Mutations in an antibody Fv modelled against a Bacteroidota amino acid aminotransferase

The surface that the antibody Fv covered on this Bacteroidota amino acid aminotransferase consisted mostly of loops, with a few strand residues alongside. It mixed lysines and acidic side chains with aromatic rings and glycine backbone. Every structure and every effect on binding described here was predicted by computation, not measured.

Target sequence: MKKLFILLCMTVSSFVASAQSANTFGKEINDKKAIEASALPAKMGDKTEMEAKVSGTVESVCQVKGCWMKVKLDNGETMRVMFKDYGFFVPKDIAGKTVVFEGEAQKKMVPVEHLQHYAKDAGQSKEEIAKITEPKQELTFIADGVLVK

Starting Fv: VH: DVQLQESGPSLVKPSQTLSLTCSVTGDSVDDGAWSWIRKFPGNRLEYMGFVYGDGDYSYNPSLKSRISITRDTSKNQYYLDLNSVTTEDTATYYCANSPTGYWGQGTLVTVSA VL: DIVLTQSPATLSVTPGNSVSLSCRASQSVKDHLHWYQQKSHESPRLLIKYAKERLSGIPSRFSGSGSGTDFTLSINSVETEDFGMYFCQQWYKRPRTFGGGTKLEIK

A model of the two together, with the target as the first chain:
Amino acid sequence: MKKLFILLCMTVSSFVASAQSANTFGKEINDKKAIEASALPAKMGDKTEMEAKVSGTVESVCQVKGCWMKVKLDNGETMRVMFKDYGFFVPKDIAGKTVVFEGEAQKKMVPVEHLQHYAKDAGQSKEEIAKITEPKQELTFIADGVLVK
Amino acid sequence: DVQLQESGPSLVKPSQTLSLTCSVTGDSVDDGAWSWIRKFPGNRLEYMGFVYGDGDYSYNPSLKSRISITRDTSKNQYYLDLNSVTTEDTATYYCANSPTGYWGQGTLVTVSA
Amino acid sequence: DIVLTQSPATLSVTPGNSVSLSCRASQSVKDHLHWYQQKSHESPRLLIKYAKERLSGIPSRFSGSGSGTDFTLSINSVETEDFGMYFCQQWYKRPRTFGGGTKLEIK
């Protein structure tokens, strides 16, 4: 956030309240010392939880409220990034952009109900959702903050 | 604009269930985090719990066996049920949307014989 | 549960003077600490999120500092509209908890 022409005027009218932090959501973070998302599985190794700051390309975003995003990994794989306690959302139109996010990487068993909910949020058909019948161990990330580049 | 409004009885007898409704406009309860918070006489605040859109929830352990927070997405409402109330449950009850979000105006509930 | 201890319980100040309100956590909450203001007959108003991040529309005389277990809300040059209750709240671990509050009142 640089060179904003915020001179002289403090306005109380209806306006976009997030001008200074328009690219940052949740906790304000910077892009220093972020690891590439593709390196996260290897750095995590056998751990089931690991704190990290990560940079990656957004593949898709929840179209309901922007309450999760998928970030590209290697070989067409993605990682679901959730936001701590639904404390903030990201814009729904950031697919293809580079993001930095900070929080905790987790390997968790995701129950069928949650997988079906994610598929519904992604706009999948009832037929596609019905094919989700078993829980899945996934690499996921719980972010405290997101910076959109 | 998101708006939250509490409704329900202002007086409840001991041993009964306190049931409150939060009506939400400008946002959907189908997703996000939807909370109940209460303020006791003497200004002490207690976070009672919340429910998420993905089915996750969290209840304050002090209320665990007595509290239920549910929602009805077709009415865009969510609810508090607090069982077996005593006079110590007299408080102003607020519904709220996540830590940065919007609060209702609050509703005072008195528990008295 | 993470206990938040706020001090002092009451703080009397002449408008124009500066004050600091303390919130101490029983264990680290990192920076997951919010500050709320509540005036009589109003709902709480979020002032500072993540220990230090002032919300839009909050006067610059409010600032937050600290991390881990020790947090401070500072009000430079208190104004008459600032009197009321101030609460800290953590959401690092469930259940989310509030401090006992500091009443800021006119001296």
């Amino acid at each position: 956030m640089k060179k904003l022409f915020i001179l002289l005027c403090m306005t109380v009218s209806s306006f976009v309240a997030s001008a200074q932090s328009a690219n940052t959501f949740g906790k304000e973070i910077n892009d220093k010392k972020a690891i590439e998302a593709s390196a996260l599985p290897a750095k995590m190794g056998d751990k089931t939880e690991m704190e990290a700051k990560v940079s990656g390309t957004v593949e898709s975003v929840c179209q309901v409220k922007g309450c999760w995003m998928k970030v590209k990994l290697d070989n067409g794989e993605t990682m679901r990034v959730m936001f701590k306690d639904y404390g903030f959302f990201v814009p729904k139109d950031i697919a293809g952009k580079t993001v930095v996010f900070e929080g905790e990487a987790q390997k968790k068993m995701v129950p069928v109900e949650h997988l079906q909910h994610y598929a519904k949020d992604a706009g999948q058909s009832k037929e596609e959702i019905a094919k989700i019948t078993e829980p899945k161990q996934e690499l996921t990330f719980i972010a405290d903050g997101v910076l959109v580049k | 604009d998101v708006q939250l409004q509490e409704s329900g009885p202002s007086l409840v007898k001991p041993s009964q269930t306190l049931s409150l409704t939060c009506s939400v406009t400008g946002d959907s309860v189908d997703d996000g985090a939807w909370s109940w918070i209460r303020k006791f006489p003497g200004n002490r605040l207690e976070y009672m719990g919340f429910v998420y859109g993905d089915g996750d929830y969290s209840y304050n352990p002090s209320l665990k066996s007595r509290i239920s927070i549910t929602r009805d997405t077709s009415k865009n409402q969510y609810y508090l049920d607090l069982n077996s109330v005593t006079t110590e449950d007299t408080a102003t009850y607020y519904c709220a949307n996540s830590p940065t979000g919007y609060w209702g105006q609050g509703t005072l509930v008195t528990v008295s014989a | 549960d993470i206990v938040l201890t706020q001090s002092p319980a009451t703080l009397s100040v002449t408008p124009g003077n500066s004050v600091s309100l303390s919130c101490r956590a029983s264990q680290s909450v990192k920076d997951h600490l919010h500050w709320y203001q509540q005036k009589s007959h109003e709902s709480p108003r979020l002032l500072i999120k993540y220990a230090k991040e002032r919300l839009s529309g909050i006067p610059s005389r409010f600032s937050g500092s600290g991390s881990g277990t020790d947090f401070t809300l500072s009000i430079n040059s208190v104004e008459t509209e600032d009197f009321g209750m101030y609460f800290c709240q953590q959401w690092y671990k469930r259940p989310r908890t509030f401090g006992g509050g500091t009443k800021l009142e006119i001296k």

Numbering is sequential along each chain. H: and L: mark the antibody's heavy and light chains, and unprefixed residues belong to the target.

In the starting model, H:Asp27 formed a salt bridge with Lys65, and H:Tyr52 lay against Tyr86. The light chain paired L:Lys30 with Glu51, L:Asp31 with Lys27, and both L:Arg94 and L:Arg96 with Asp85. Each design was made from, and compared with, the best sequence so far, called the parent sequence.

H:Asp27Thr + H:Gly32Lys, both in CDR-H1, sharply decreased predicted affinity. The design could not be placed reliably on the target, so its contacts were unknown. Threonine removed the charge that had paired with Lys65, while lysine put a positive charge where glycine had grazed Lys65 and Phe89. Either could have been responsible.

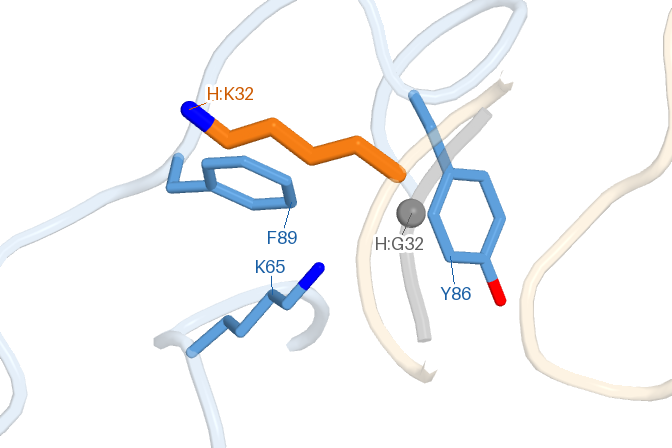
H:Gly32Lys is overlaid on the parent pose near Lys65, Tyr86 and Phe89, with the old residue in gray, the new in orange and the target's in blue. Here and below, any dashes link polar atoms that lie close in one sampled model; the text goes by what most predictions agree on, which may be fewer bonds.

H:Thr100Arg + L:Glu53Asp was far inferior by the score and gave no dependable pose. H:Thr100 in CDR-H3 had made no lasting contact, whereas L:Glu53 in CDR-L2 had hydrogen-bonded to the backbone of Glu28 despite their like charges. Aspartate kept that charge with less reach, although the bulky arginine may also have mattered.

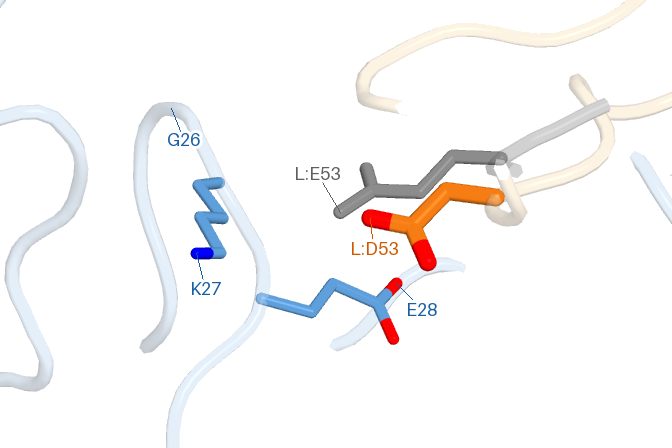
L:Glu53Asp is shown with Gly26, Lys27 and Glu28.

With H:Tyr52Arg + L:Trp91Arg + L:Arg96Asn, predicted affinity decreased. In the parent sequence, the CDR-H2 tyrosine had rested on Tyr86, the CDR-L3 tryptophan had rested on Lys84, and L:Arg96 had paired with Asp85. The new binding mode was uncertain, but losing aromatic packing and a charge pair was a plausible cost.

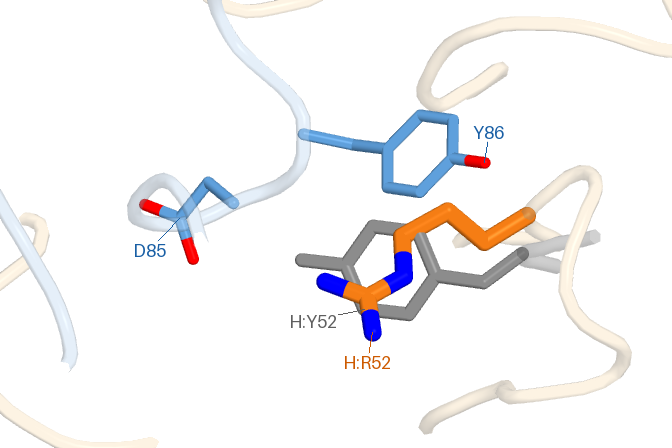
H:Tyr52Arg is shown beside Asp85 and Tyr86.

H:Asp31Asn + H:Gly32Arg produced a large decrease in predicted affinity. H:Asp31 had leaned on Lys65 and shared a backbone hydrogen bond with it, and no trustworthy pose showed what replaced these contacts. A long cation at heavy position 32 had again accompanied a large loss, suggesting crowding or repulsion near Lys65.

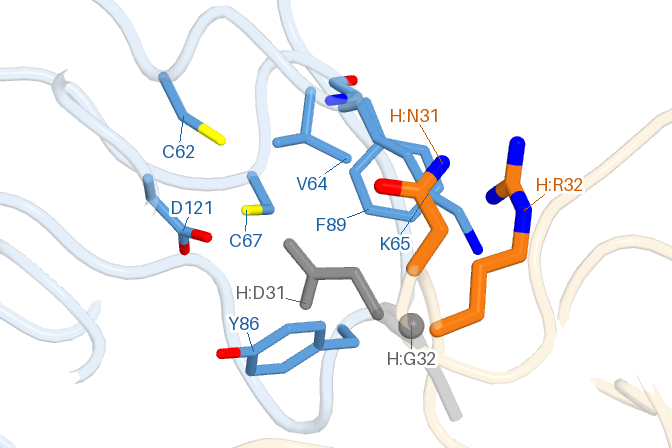
H:Asp31Asn + H:Gly32Arg is overlaid on the parent pose, among residues including Val64, Lys65, Tyr86 and Phe89.

H:Asp54Pro + L:Tyr50Leu + L:Arg96Asn was greatly inferior by the score, and its placement remained unresolved. H:Asp54 had only brushed Tyr86, His114 and His117, but proline may have distorted CDR-H2. The other mutations removed the ring covering Gly26 and Lys27 and a salt bridge to Asp85. The starting Fv remained the parent sequence.

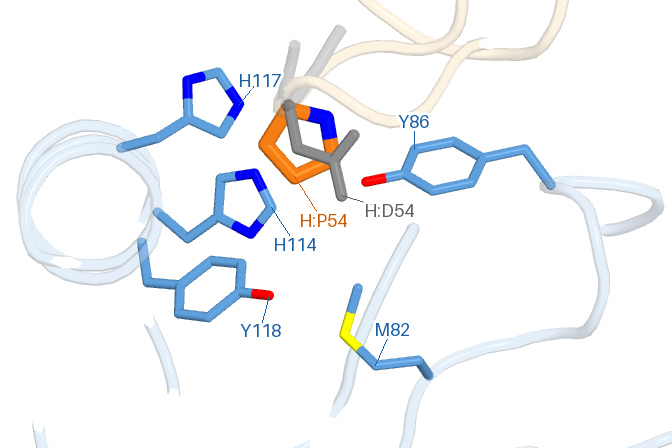
H:Asp54Pro is overlaid on the parent pose with Met82, Tyr86, His114, His117 and Tyr118.

H:Phe50Ser + H:Gly53Ala increased predicted affinity and became the parent sequence. Within CDR-H2, position 50 made no steady contact before or after. At position 53, glycine had skimmed His117, whereas alanine packed against Tyr86 and made a backbone hydrogen bond to His117. H:Asp54 also settled onto Tyr86. The added methyl group may have filled a gap or steadied the loop, though its effect was not separated from the serine's.

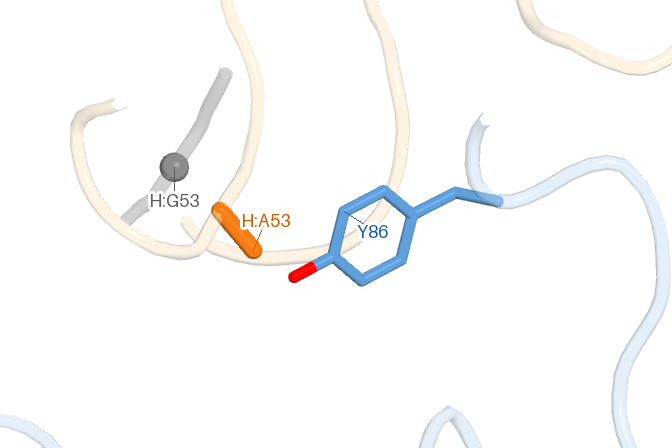
H:Gly53Ala is shown next to Tyr86.

H:Asp54Asn + L:Glu53Gln was superior by the score, and both mutations were carried forward. H:Asn54 stayed on Tyr86, packed against His114, His117 and Tyr118, and hydrogen-bonded to Tyr118. L:Gln53 kept the bond to the Glu28 backbone, added one to that of Gly26, and lay along Lys27 and Glu28. Elsewhere, H:Tyr52 gained a hydrogen bond to Asp85, and L:Trp91 a backbone bond to Lys84. Amides can hydrogen-bond without carrying a charge, so relief of repulsion from Glu28 was one likely contribution.

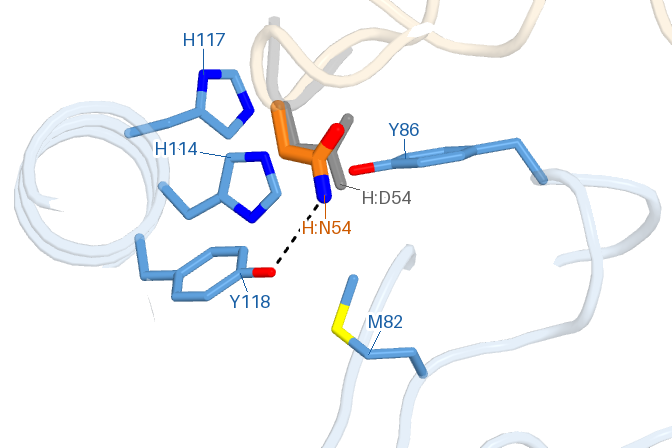
H:Asp54Asn is shown with Met82, Tyr86, His114, His117 and Tyr118.

After H:Asp31Thr + L:Trp91Ser, predicted affinity increased, and this design became the parent sequence. Threonine rested on Lys65 as aspartate had, and serine preserved the backbone hydrogen bond to Lys84. These unchanged contacts did not explain the gain, but the large indole was evidently dispensable.

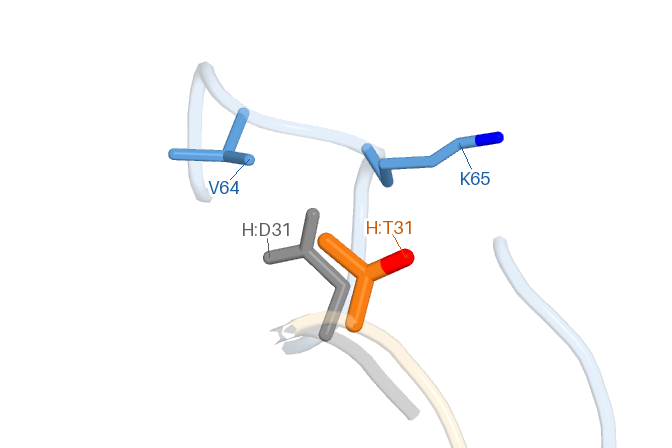
H:Asp31Thr is shown beside Val64 and Lys65.

H:Ala53Val + L:Gln53Asn was far inferior by the score. Valine still touched Tyr86. The shorter asparagine retained the bond to the Gly26 backbone but left Lys27 and Glu28 for Gln20, and L:Ser91 lost its bond to Lys84. Together with the earlier aspartate, this suggested that light position 53 needed length, although strain from the branched valine could not be excluded.

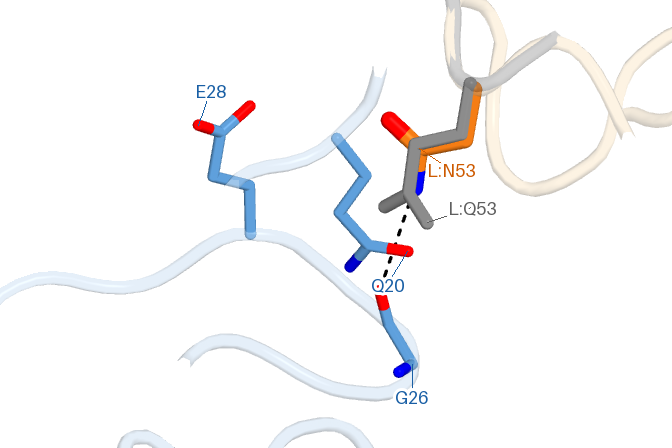
L:Gln53Asn is shown with Gln20, Gly26 and Glu28, with the parent overlaid on the new pose.

L:Lys49Asn + L:Tyr50Phe left predicted affinity essentially unchanged and was not retained. The framework lysine's faint contact with Gly26 disappeared, while phenylalanine covered Gly26 and Lys27 as tyrosine had. H:Asn54 picked up packing against His117. At light position 50, the ring appeared to matter more than its hydroxyl.

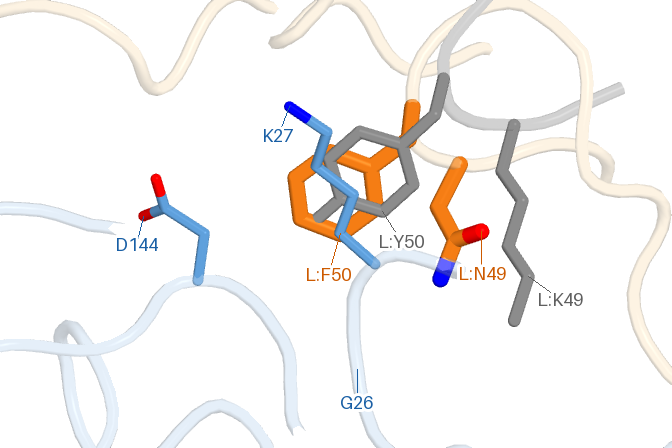
L:Lys49Asn + L:Tyr50Phe is shown with Gly26, Lys27 and Asp144.

L:Asp31Asn + L:Ser91Arg decreased predicted affinity. In CDR-L1, asparagine still touched Lys27 but could not form the salt bridge. Arginine lost the backbone bond to Lys84 and only grazed that residue and Asp85. L:Arg96 also lost its pairing with Asp85, and L:Gln53 its packing on Lys27 and Glu28. Added packing of H:Thr31 on Val64 and H:Asn54 on His117 apparently failed to offset the loosened light chain.

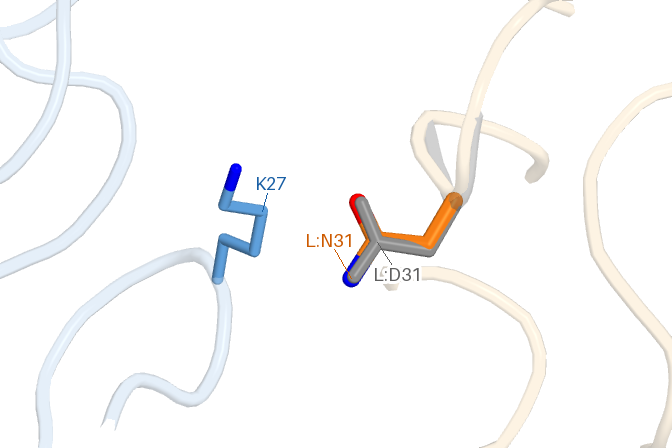
L:Asp31Asn is shown beside Lys27, with the parent overlaid on the new pose.

H:Asn54Gln + L:Ser91Thr + L:Arg96Lys was inferior by the score. Each mutation was conservative, yet each left only a glancing contact. Glutamine gave up Tyr86, threonine the backbone bond to Lys84, and lysine the salt bridge to Asp85. Meanwhile, H:Thr31 exchanged packing for a hydrogen bond to Lys65, L:His32 met Lys84, and L:Gln53 left Lys27. Similar chemistry seemed insufficient when length or shape changed.

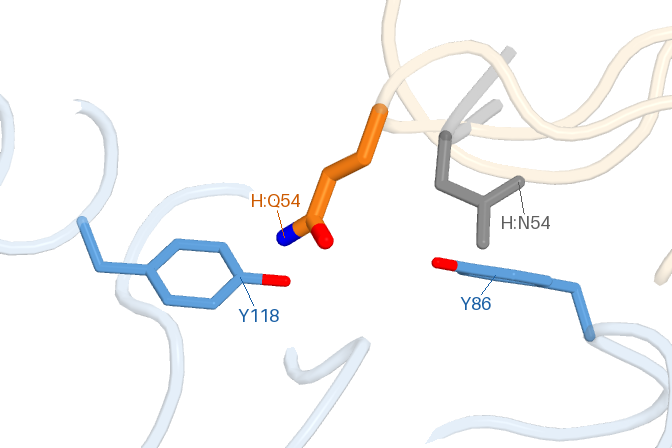
H:Asn54Gln is shown with Tyr86 and Tyr118.

With H:Asp30Ser + H:Ala33Gly + L:Arg96Tyr, predicted affinity increased, giving a new parent sequence. The CDR-H1 positions had little or no target contact before or after. Tyrosine replaced the salt bridge to Asp85 with a hydrogen bond and packing. The pose shifted: H:Pro99 moved from Gly87 to Asp85, L:Lys49 took over from L:Gln53 in bonding to the Gly26 backbone, and L:His32 stopped packing on Asp144. A neutral aromatic donor thus appeared to suit Asp85, though the gain could not be assigned to one mutation.

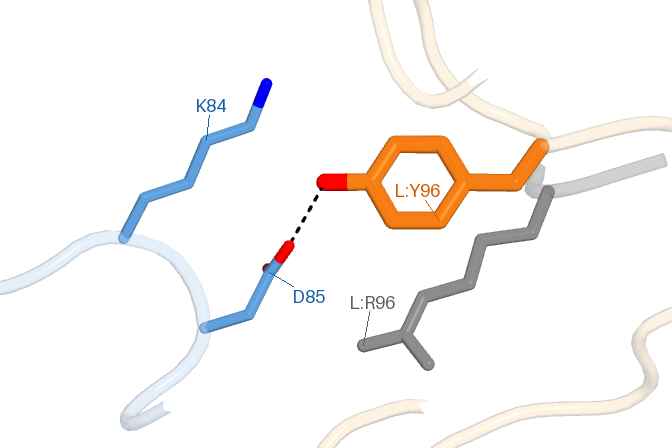
L:Arg96Tyr is shown beside Lys84 and Asp85.

H:Ser50Phe + H:Pro99Asn + L:Tyr92Lys was about level by the score, and the parent sequence stayed. The restored phenylalanine made no steady contact. In CDR-H3, asparagine lay against Gly87 and Phe89 instead of Asp85, while in CDR-L3, lysine turned a marginal contact with Glu51 into a salt bridge. Gains and losses may have cancelled, or the new charge pair may have been worth little.

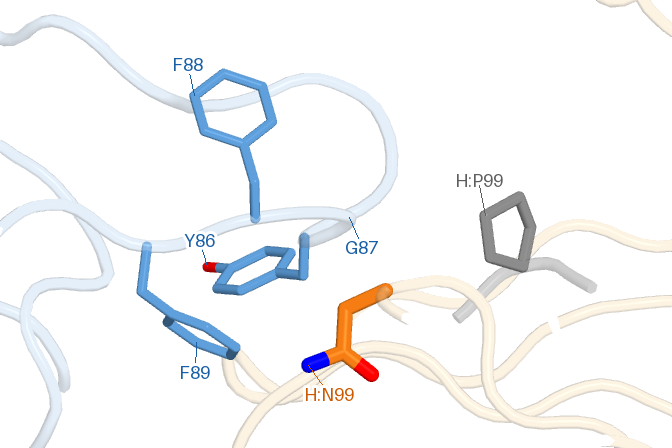
H:Pro99Asn is shown with Tyr86, Gly87, Phe88 and Phe89, with the parent overlaid on the new pose.

The best design overall carried H:Asp30Ser + H:Asp31Thr + H:Ala33Gly + H:Phe50Ser + H:Gly53Ala + H:Asp54Asn + L:Glu53Gln + L:Trp91Ser + L:Arg96Tyr. It was far superior to the starting Fv by the score, and its interface was modelled with confidence.

Final Fv: VH: DVQLQESGPSLVKPSQTLSLTCSVTGDSVSTGGWSWIRKFPGNRLEYMGSVYANGDYSYNPSLKSRISITRDTSKNQYYLDLNSVTTEDTATYYCANSPTGYWGQGTLVTVSA VL: DIVLTQSPATLSVTPGNSVSLSCRASQSVKDHLHWYQQKSHESPRLLIKYAKQRLSGIPSRFSGSGSGTDFTLSINSVETEDFGMYFCQQSYKRPYTFGGGTKLEIK

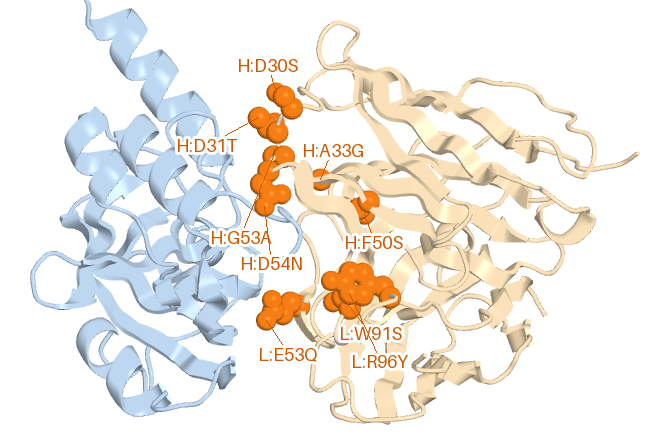
The final complex is shown with the target in pale blue, the Fv in pale orange and the side chains that differ from the start as orange spheres.

The predictions favored a binder centred on Lys84, Asp85 and Tyr86. Lys84 took hydrogen bonds from L:His32 and L:Ser91, the latter a backbone bond, and Asp85 was met by L:Arg94 and the aromatic donors H:Tyr52 and L:Tyr96. Tyr86 lay against H:Tyr52, a small H:Ala53 and a short amide, H:Asn54. Around this centre, the favored designs kept complementary charges, with H:Asp27 at Lys65, L:Asp31 at Lys27 and L:Lys30 at Glu51. They also had an aromatic ring at light position 50 and a neutral glutamine at light position 53 that reached Glu28.

The predictions disfavored designs with long cations at heavy position 32, arginine at heavy 52, valine at heavy 53, or proline or glutamine at heavy 54. In the light chain, the same held for shortened side chains at 53, arginine or threonine at 91, and asparagine or lysine at 96. Designs that removed the acids paired with Lys65 or Lys27 also fared worse. Because mutations always came in combination, each single-position preference remained an inference.